Q: The target is the head-to-tail stopper from Mementomorivirus.

Its sequence: MSAWSGTIAVEGRPTDDGRMLMPGRITWPDLPMPLREPDHGEEIGTVQTITREGDLLRATGTWNEAPEEIGLAINILGGESQFATDGAVMVVTGGRIAGVYTSENPAWPEARMDPTEPTT

The starting binder, a nanobody numbered sequentially along its chain: QVQLVESGGGLVQAGGSLRLSCAASGSIYSILFMGWYRQAPGKERELVAAINRDGETGYADSVKGRFTISRDNAKNTVYLQMNSLKPEDTAVYYCNFDPVNEFGEFSIDKHYWGKGTPVTVSS

Here is the predicted structure of the unmutated complex.
Amino acid sequence: MSAWSGTIAVEGRPTDDGRMLMPGRITWPDLPMPLREPDHGEEIGTVQTITREGDLLRATGTWNEAPEEIGLAINILGGESQFATDGAVMVVTGGRIAGVYTSENPAWPEARMDPTEPTT
Amino acid sequence: QVQLVESGGGLVQAGGSLRLSCAASGSIYSILFMGWYRQAPGKERELVAAINRDGETGYADSVKGRFTISRDNAKNTVYLQMNSLKPEDTAVYYCNFDPVNEFGEFSIDKHYWGKGTPVTVSS
């Protein structure tokens, strides 16, 4: 199995279609949890840590098989939303990560696995 | 899966009105929110109006007071009533929605877009 790290979400910055995660409001369960293909697909690895680093939700884990896509996304359970007055933005004001998965079209350009660095 | 069908666009003179409809079909458990977006030639797609599951609405400043979003939950349909239309409103209008799956979850990267319905407002 191989280690991975990456960004799974970005808080405080709207997506290109006007949705934003309110900073500090997204939560997650006790880890580890599965890393999956989309739509409750096959488990391809694990998510072992999630940390908030500025606006980024950063994660680490392992994978058993090389994923087809390096984009990352989350499923959110119990999502709450409201309309922000200053730009026609739907703000997700709460919710808990229920899944982490690879994505062909992640919501932010940062939401992806980090490149693998060669060893020296 | 889910399909979105926009309708109601067309050519209208400035000051006129149009009513857009977006019907969602397929296997839908529920919808977290629906939005109307527009894209004028050479411009980025922008959110124009949105309505959430609780019926709360929001509008871009450029359309406030002129556009009204509403929904029919029984039909999974959202409407955009556009009054006092201006040439600046000329664009292709798209609907998009955030479905909630059978597990009560939504995915922020999932987007269901139709082909759009063109609106042309002549002066």

A: All structures and binding effects discussed here are computed predictions, not measurements.

Q: Would changing the binder's asparagine 52 to phenylalanine, glycine 58 to proline, phenylalanine 103 to isoleucine and isoleucine 108 to valine be a gain or a loss for binding?

A: A large predicted loss. Originally, Asn52 hydrogen-bonds to the target's Ser81 backbone, Gly58 grazes its Phe83, Phe103 rests against its His40, and Ile108 meets its Arg19, Leu21 and Trp108. The mutant cannot be placed reliably on the target, so no single substitution can be blamed. The starting design remains the baseline.

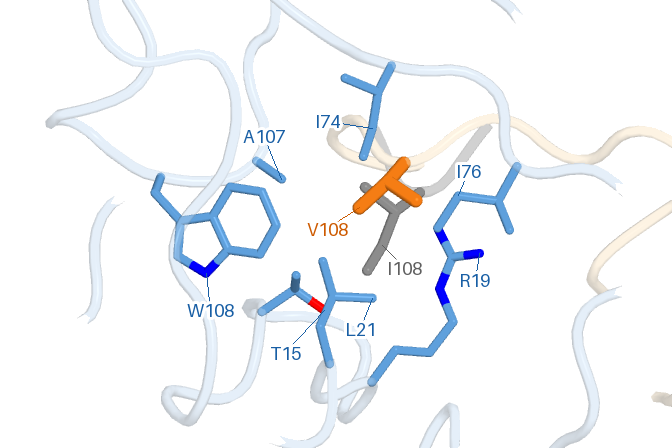
Isoleucine 108 to valine near target Arg19, Leu21 and Trp108, with the old side chain gray, the new one orange and target residues blue. In every panel, a dashed line is a polar contact in that particular model; some don't hold up in repeat predictions, and the text doesn't count them.

Q: Suppose someone changes aspartate 98 to tryptophan, glutamate 105 to arginine, aspartate 109 to valine and histidine 111 to glutamate. Is that an upgrade?

A: No, a steep predicted downgrade. In the binder's CDR3 loop, Trp98 gives up a salt bridge to target Arg19, Arg105 loses hydrogen bonds to target His40 and Asn75, and Val109 loses those to target Tyr101 and Ser103. Glu111 pairs with Arg19 but brings negative charge beside target Asp17. Together, these polar disruptions probably outweigh the new contacts.

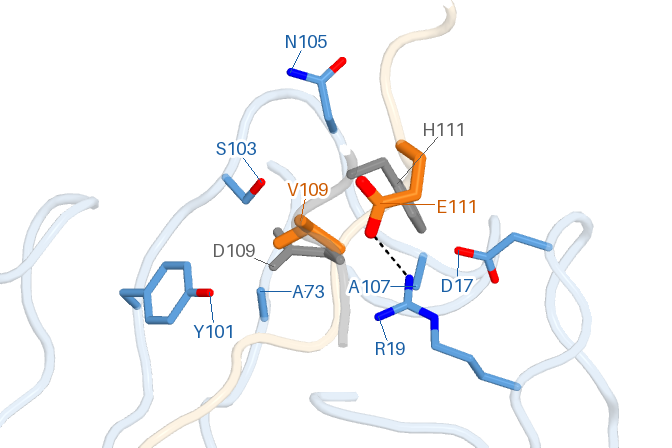
Aspartate 109 to valine and histidine 111 to glutamate, with target Asp17, Arg19, Tyr101 and Ser103.

Q: Would you expect asparagine 101 to glycine to help this binder engage the target?

A: No, it is expected to hinder engagement. Asn101 only brushes target His40, and glycine makes no lasting contact. Although binder Ile108 gains contacts, Phe103 slips off His40 and Glu105 loses its hydrogen bond to target Asn75. The asparagine may help shape CDR3 for those neighbors.

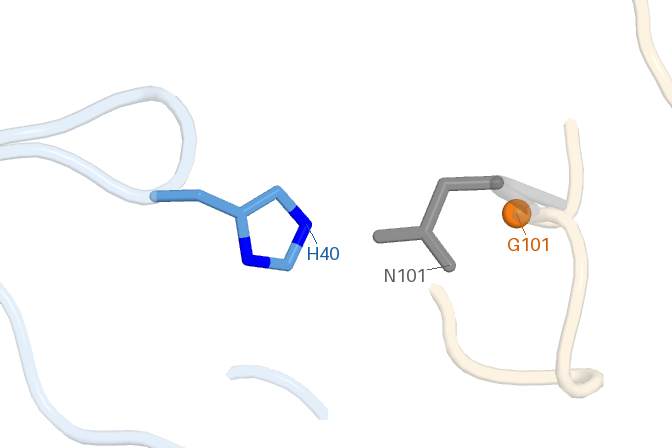
Asparagine 101 to glycine beside target His40.

Q: Were the binder to carry leucine 32 to phenylalanine, how would it fare relative to the baseline?

A: Likely better, by the prediction. In CDR1, Leu32 only skims target Gly79 and Ser81, whereas Phe32 settles against Gly79, Met90 and Val92. The larger ring seems to reach a hydrophobic patch that leucine misses. Binder Asn52 also gains contacts with target Ser81 and Phe83, and Ile108 gains a backbone hydrogen bond to target Ile74. This mutant becomes the baseline.

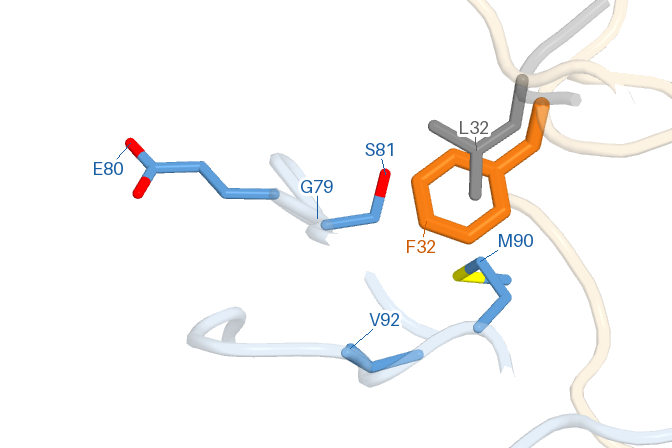
Leucine 32 to phenylalanine among target Gly79, Ser81, Met90 and Val92.

Q: Does tyrosine 59 to valine strengthen or weaken the complex?

A: Neither, as modelled. Tyr59, in CDR2, has no persistent target contact, and valine only grazes the target's Asp86, Gly87 and Ala88. Apparently little is at stake at this edge, and the baseline stands.

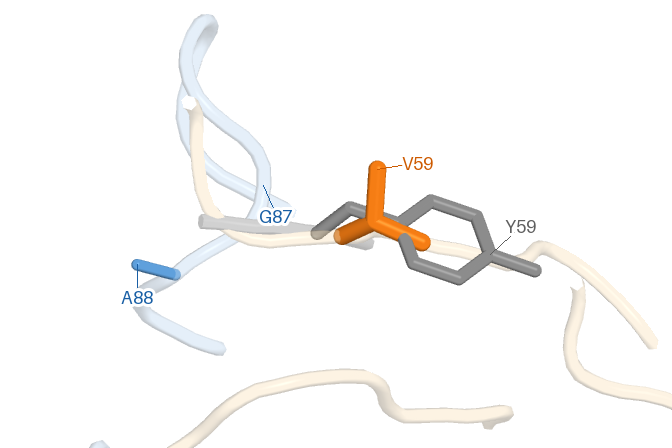
Tyrosine 59 to valine near target Gly87 and Ala88.

Q: Explain what asparagine 101 to phenylalanine does to binding.

A: It impairs predicted binding. Asparagine lightly touches target His40 and Asn75, while the ring brushes only His40. Binder Glu105 again loses its hydrogen bond to Asn75, along with its contact with target Ala98. Since both a tiny and a bulky replacement fare worse, Asn101 plausibly supports the loop's shape, and it stays.

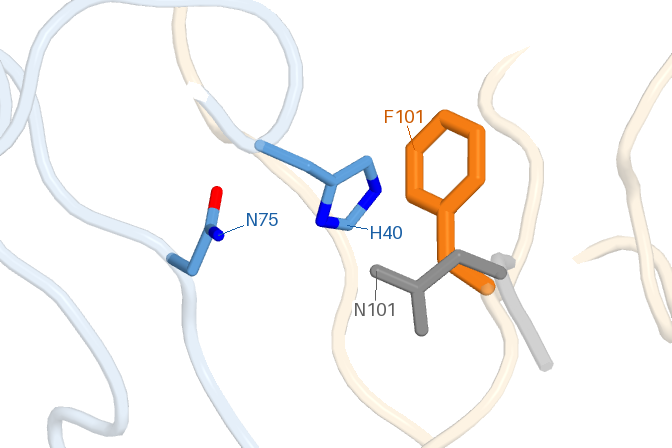
Asparagine 101 to phenylalanine beside target His40 and Asn75.

Q: Would threonine 57 to serine be a gain or a loss?

A: Neither one, according to the prediction. Both side chains make only glancing contact with target Phe83, so threonine's extra methyl group appears to matter little. The baseline keeps Thr57.

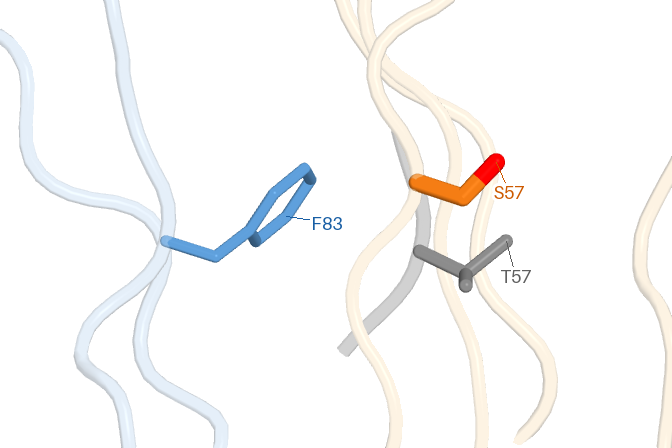
Threonine 57 to serine next to target Phe83.

Q: Suppose the substitutions are phenylalanine 33 to leucine, glutamate 56 to aspartate, tyrosine 59 to valine and phenylalanine 106 to tryptophan. Is that an upgrade?

A: Yes, a predicted upgrade. Trp106 keeps phenylalanine's contacts with target Ile76 and Val92, including the backbone hydrogen bond to Ile76, and also reaches Leu21. Leu33 loses target Arg19, Asp56 loosens against target Phe83, and Val59 remains peripheral. Binder Arg53 gains a hydrogen bond to the target's Gly79 backbone. Tryptophan's broader ring is a plausible cause, but its effect is not isolated. All four substitutions enter the baseline.

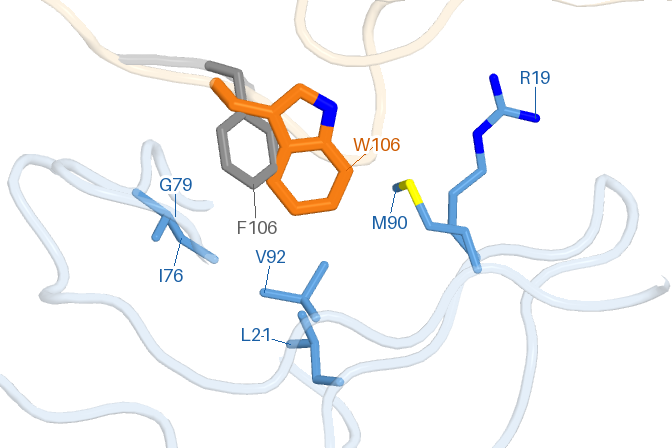
Phenylalanine 106 to tryptophan among target Leu21, Ile76 and Val92.

Q: Would you expect glutamate 105 to methionine to help?

A: No, it is predicted to hinder engagement. Methionine still lies against target Asn75 and Ala98 and adds Leu77, but loses glutamate's hydrogen bond to His40. Binder Tyr37 and Asn96 also lose hydrogen bonds to target Arg19. Extra nonpolar contact seems a poor trade for these bonds, so Glu105 stays.

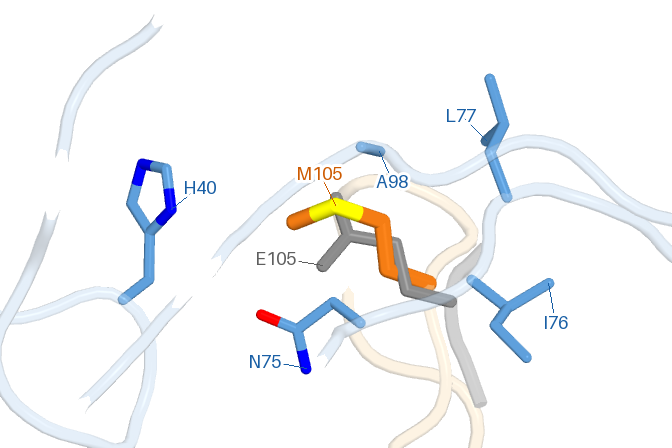
Glutamate 105 to methionine with target His40, Asn75, Leu77 and Ala98.

Q: With leucine 33 to phenylalanine, arginine 53 to glycine and serine 107 to alanine, how would the binder fare?

A: Likely better than the baseline, as computed. The restored Phe33 regains target Arg19 while keeping Phe83 and Met90. Gly53 gives up the hydrogen bond to target Gly79, and Ala107 the one to target Asn75, yet binder Glu105, Trp106 and Ile108 each gain packing. Aromatic rings sit well against arginine's flat end, which may help here, though the credit cannot be divided. All three carry forward.

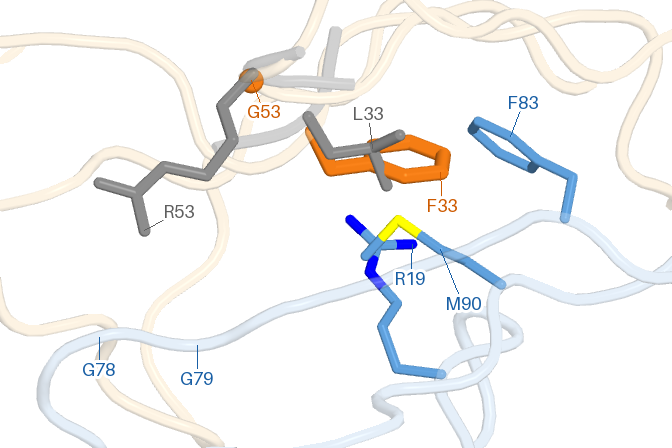
Leucine 33 to phenylalanine and arginine 53 to glycine, with target Arg19, Gly79, Phe83 and Met90.

Q: Does glycine 104 to arginine strengthen or weaken the complex?

A: It weakens the modelled complex. Either residue only skims target Ile76, Leu77 and Gly78, so local contacts do not explain this. Elsewhere some contacts form, while binder Phe33, Tyr37 and Asn52 lose others. Glycine may permit a loop shape that arginine resists, and it is retained.

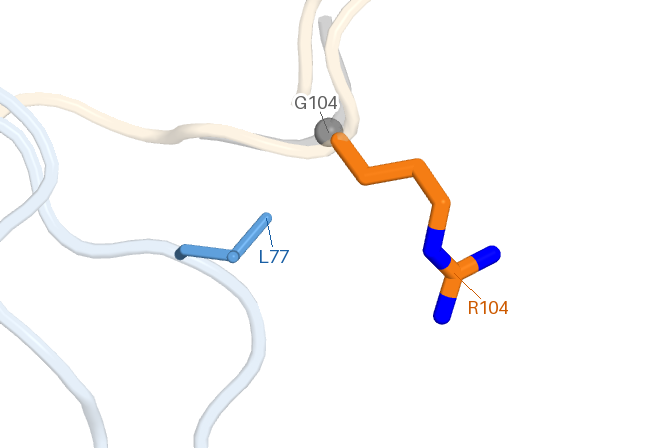
Glycine 104 to arginine near target Leu77.

Q: Explain what phenylalanine 32 to valine does to binding.

A: It is predicted to impair binding. Where the ring covers target Gly79, Met90 and Val92, valine scarcely reaches Met90. As with leucine, a smaller side chain seems unable to span this patch. The baseline keeps Phe32.

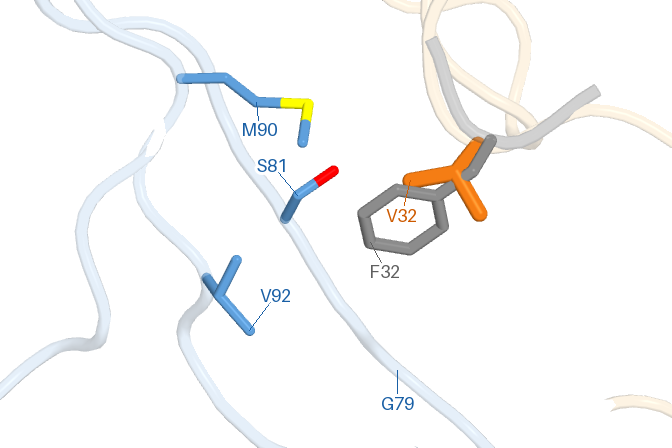
Phenylalanine 32 to valine among target Gly79, Met90 and Val92.

Q: Would asparagine 96 to lysine be a gain or a loss?

A: Neither one, in the prediction. Asn96 hydrogen-bonds to target Arg19. Lysine instead forms a salt bridge with target Asp17, but puts its positive charge close to Arg19, and some packing elsewhere is lost. The effects may cancel, and Asn96 stays.

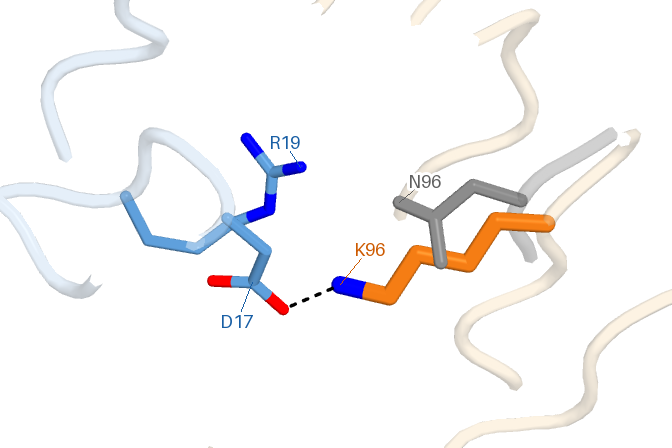
Asparagine 96 to lysine beside target Asp17 and Arg19.

Q: Suppose a mutant combines phenylalanine 32 to methionine, threonine 57 to serine, tryptophan 106 to isoleucine and alanine 107 to leucine. Is that an upgrade?

A: No, a large predicted downgrade. Met32 and Ser57 hold no stable target contact. Ile106 keeps the backbone hydrogen bond but loses tryptophan's packing against target Arg19, Leu21, Ile76 and Val92, while Leu107 makes firmer contact with target Asn75. Removing both rings probably leaves the hydrophobic patch poorly covered. None of these is kept.

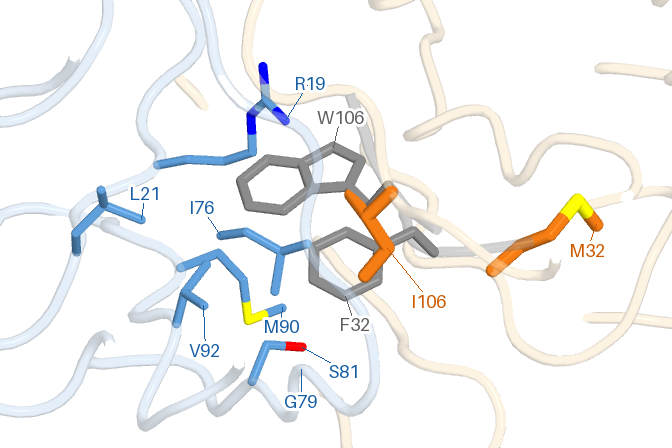
Tryptophan 106 to isoleucine and phenylalanine 32 to methionine, with target Leu21, Ile76, Met90 and Val92.

Q: Would you expect asparagine 52 to tryptophan, aspartate 98 to tyrosine and isoleucine 108 to tryptophan to help?

A: No, they are expected to hinder engagement severely. Trp52 loses the hydrogen bond to the target's Ser81 backbone, and Tyr98 trades the salt bridge with target Arg19 for hydrogen bonds and packing. The binder's new Trp108 touches more of the target than isoleucine does, but Phe32 loses target Val92, and Phe33 loses target Arg19 and Phe83. The added bulk may displace rings that already fit.

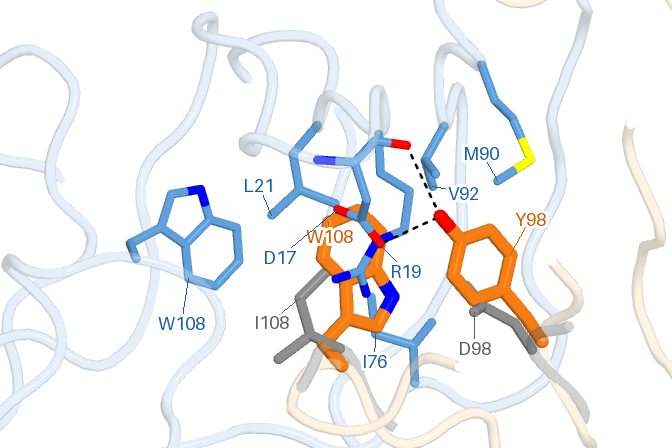
Isoleucine 108 to tryptophan and aspartate 98 to tyrosine, with target Asp17, Arg19, Leu21 and Met90.

Q: Which design comes out best overall?

A: The current baseline: QVQLVESGGGLVQAGGSLRLSCAASGSIYSIFFMGWYRQAPGKERELVAAINGDGDTGVADSVKGRFTISRDNAKNTVYLQMNSLKPEDTAVYYCNFDPVNEFGEWAIDKHYWGKGTPVTVSS

It carries leucine 32 to phenylalanine, arginine 53 to glycine, glutamate 56 to aspartate, tyrosine 59 to valine, phenylalanine 106 to tryptophan and serine 107 to alanine. Its predicted binding is far better than the starting design's, and its interface is modelled with confidence.

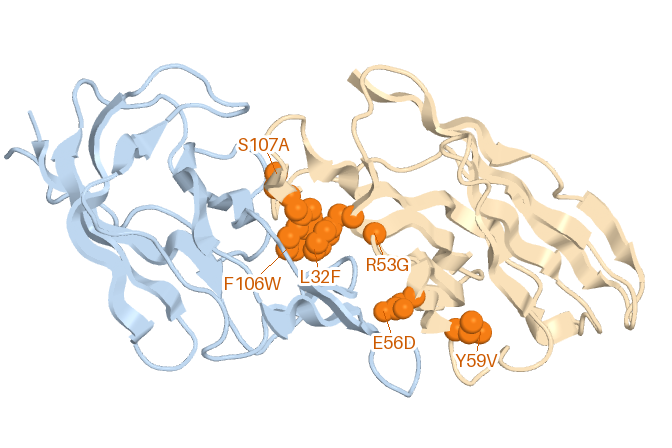
The whole final complex, with the target pale blue, the binder pale orange and side chains that differ from the start as orange spheres.

Q: What does this target want from a binder?

A: The predictions favor aromatic rings at binder positions 32, 33 and 106, covering the target's Leu21, Ile76, Phe83, Met90 and Val92. The evidence is cleanest for Phe32, since the others change only in combinations. Backbone hydrogen bonds from binder Trp106 and Ile108 hold CDR3 along the target strand bearing Ile74 and Ile76.

Around that core, they favor matched polar partners: binder Asp98 with target Arg19, Glu105 with target His40 and Asn75, Asp109 with target Tyr101 and Ser103, Lys110 with target Asp39, His111 with target Asp17, and Asn52 with target Ser81. Binder Asn101 and Gly104 seem worth keeping despite little direct contact, while positions 57 and 59 tolerate the substitutions tried.

The predictions disfavor shrinking Phe32, trading polar partners for nonpolar contact, and adding several bulky rings at once around an already occupied patch.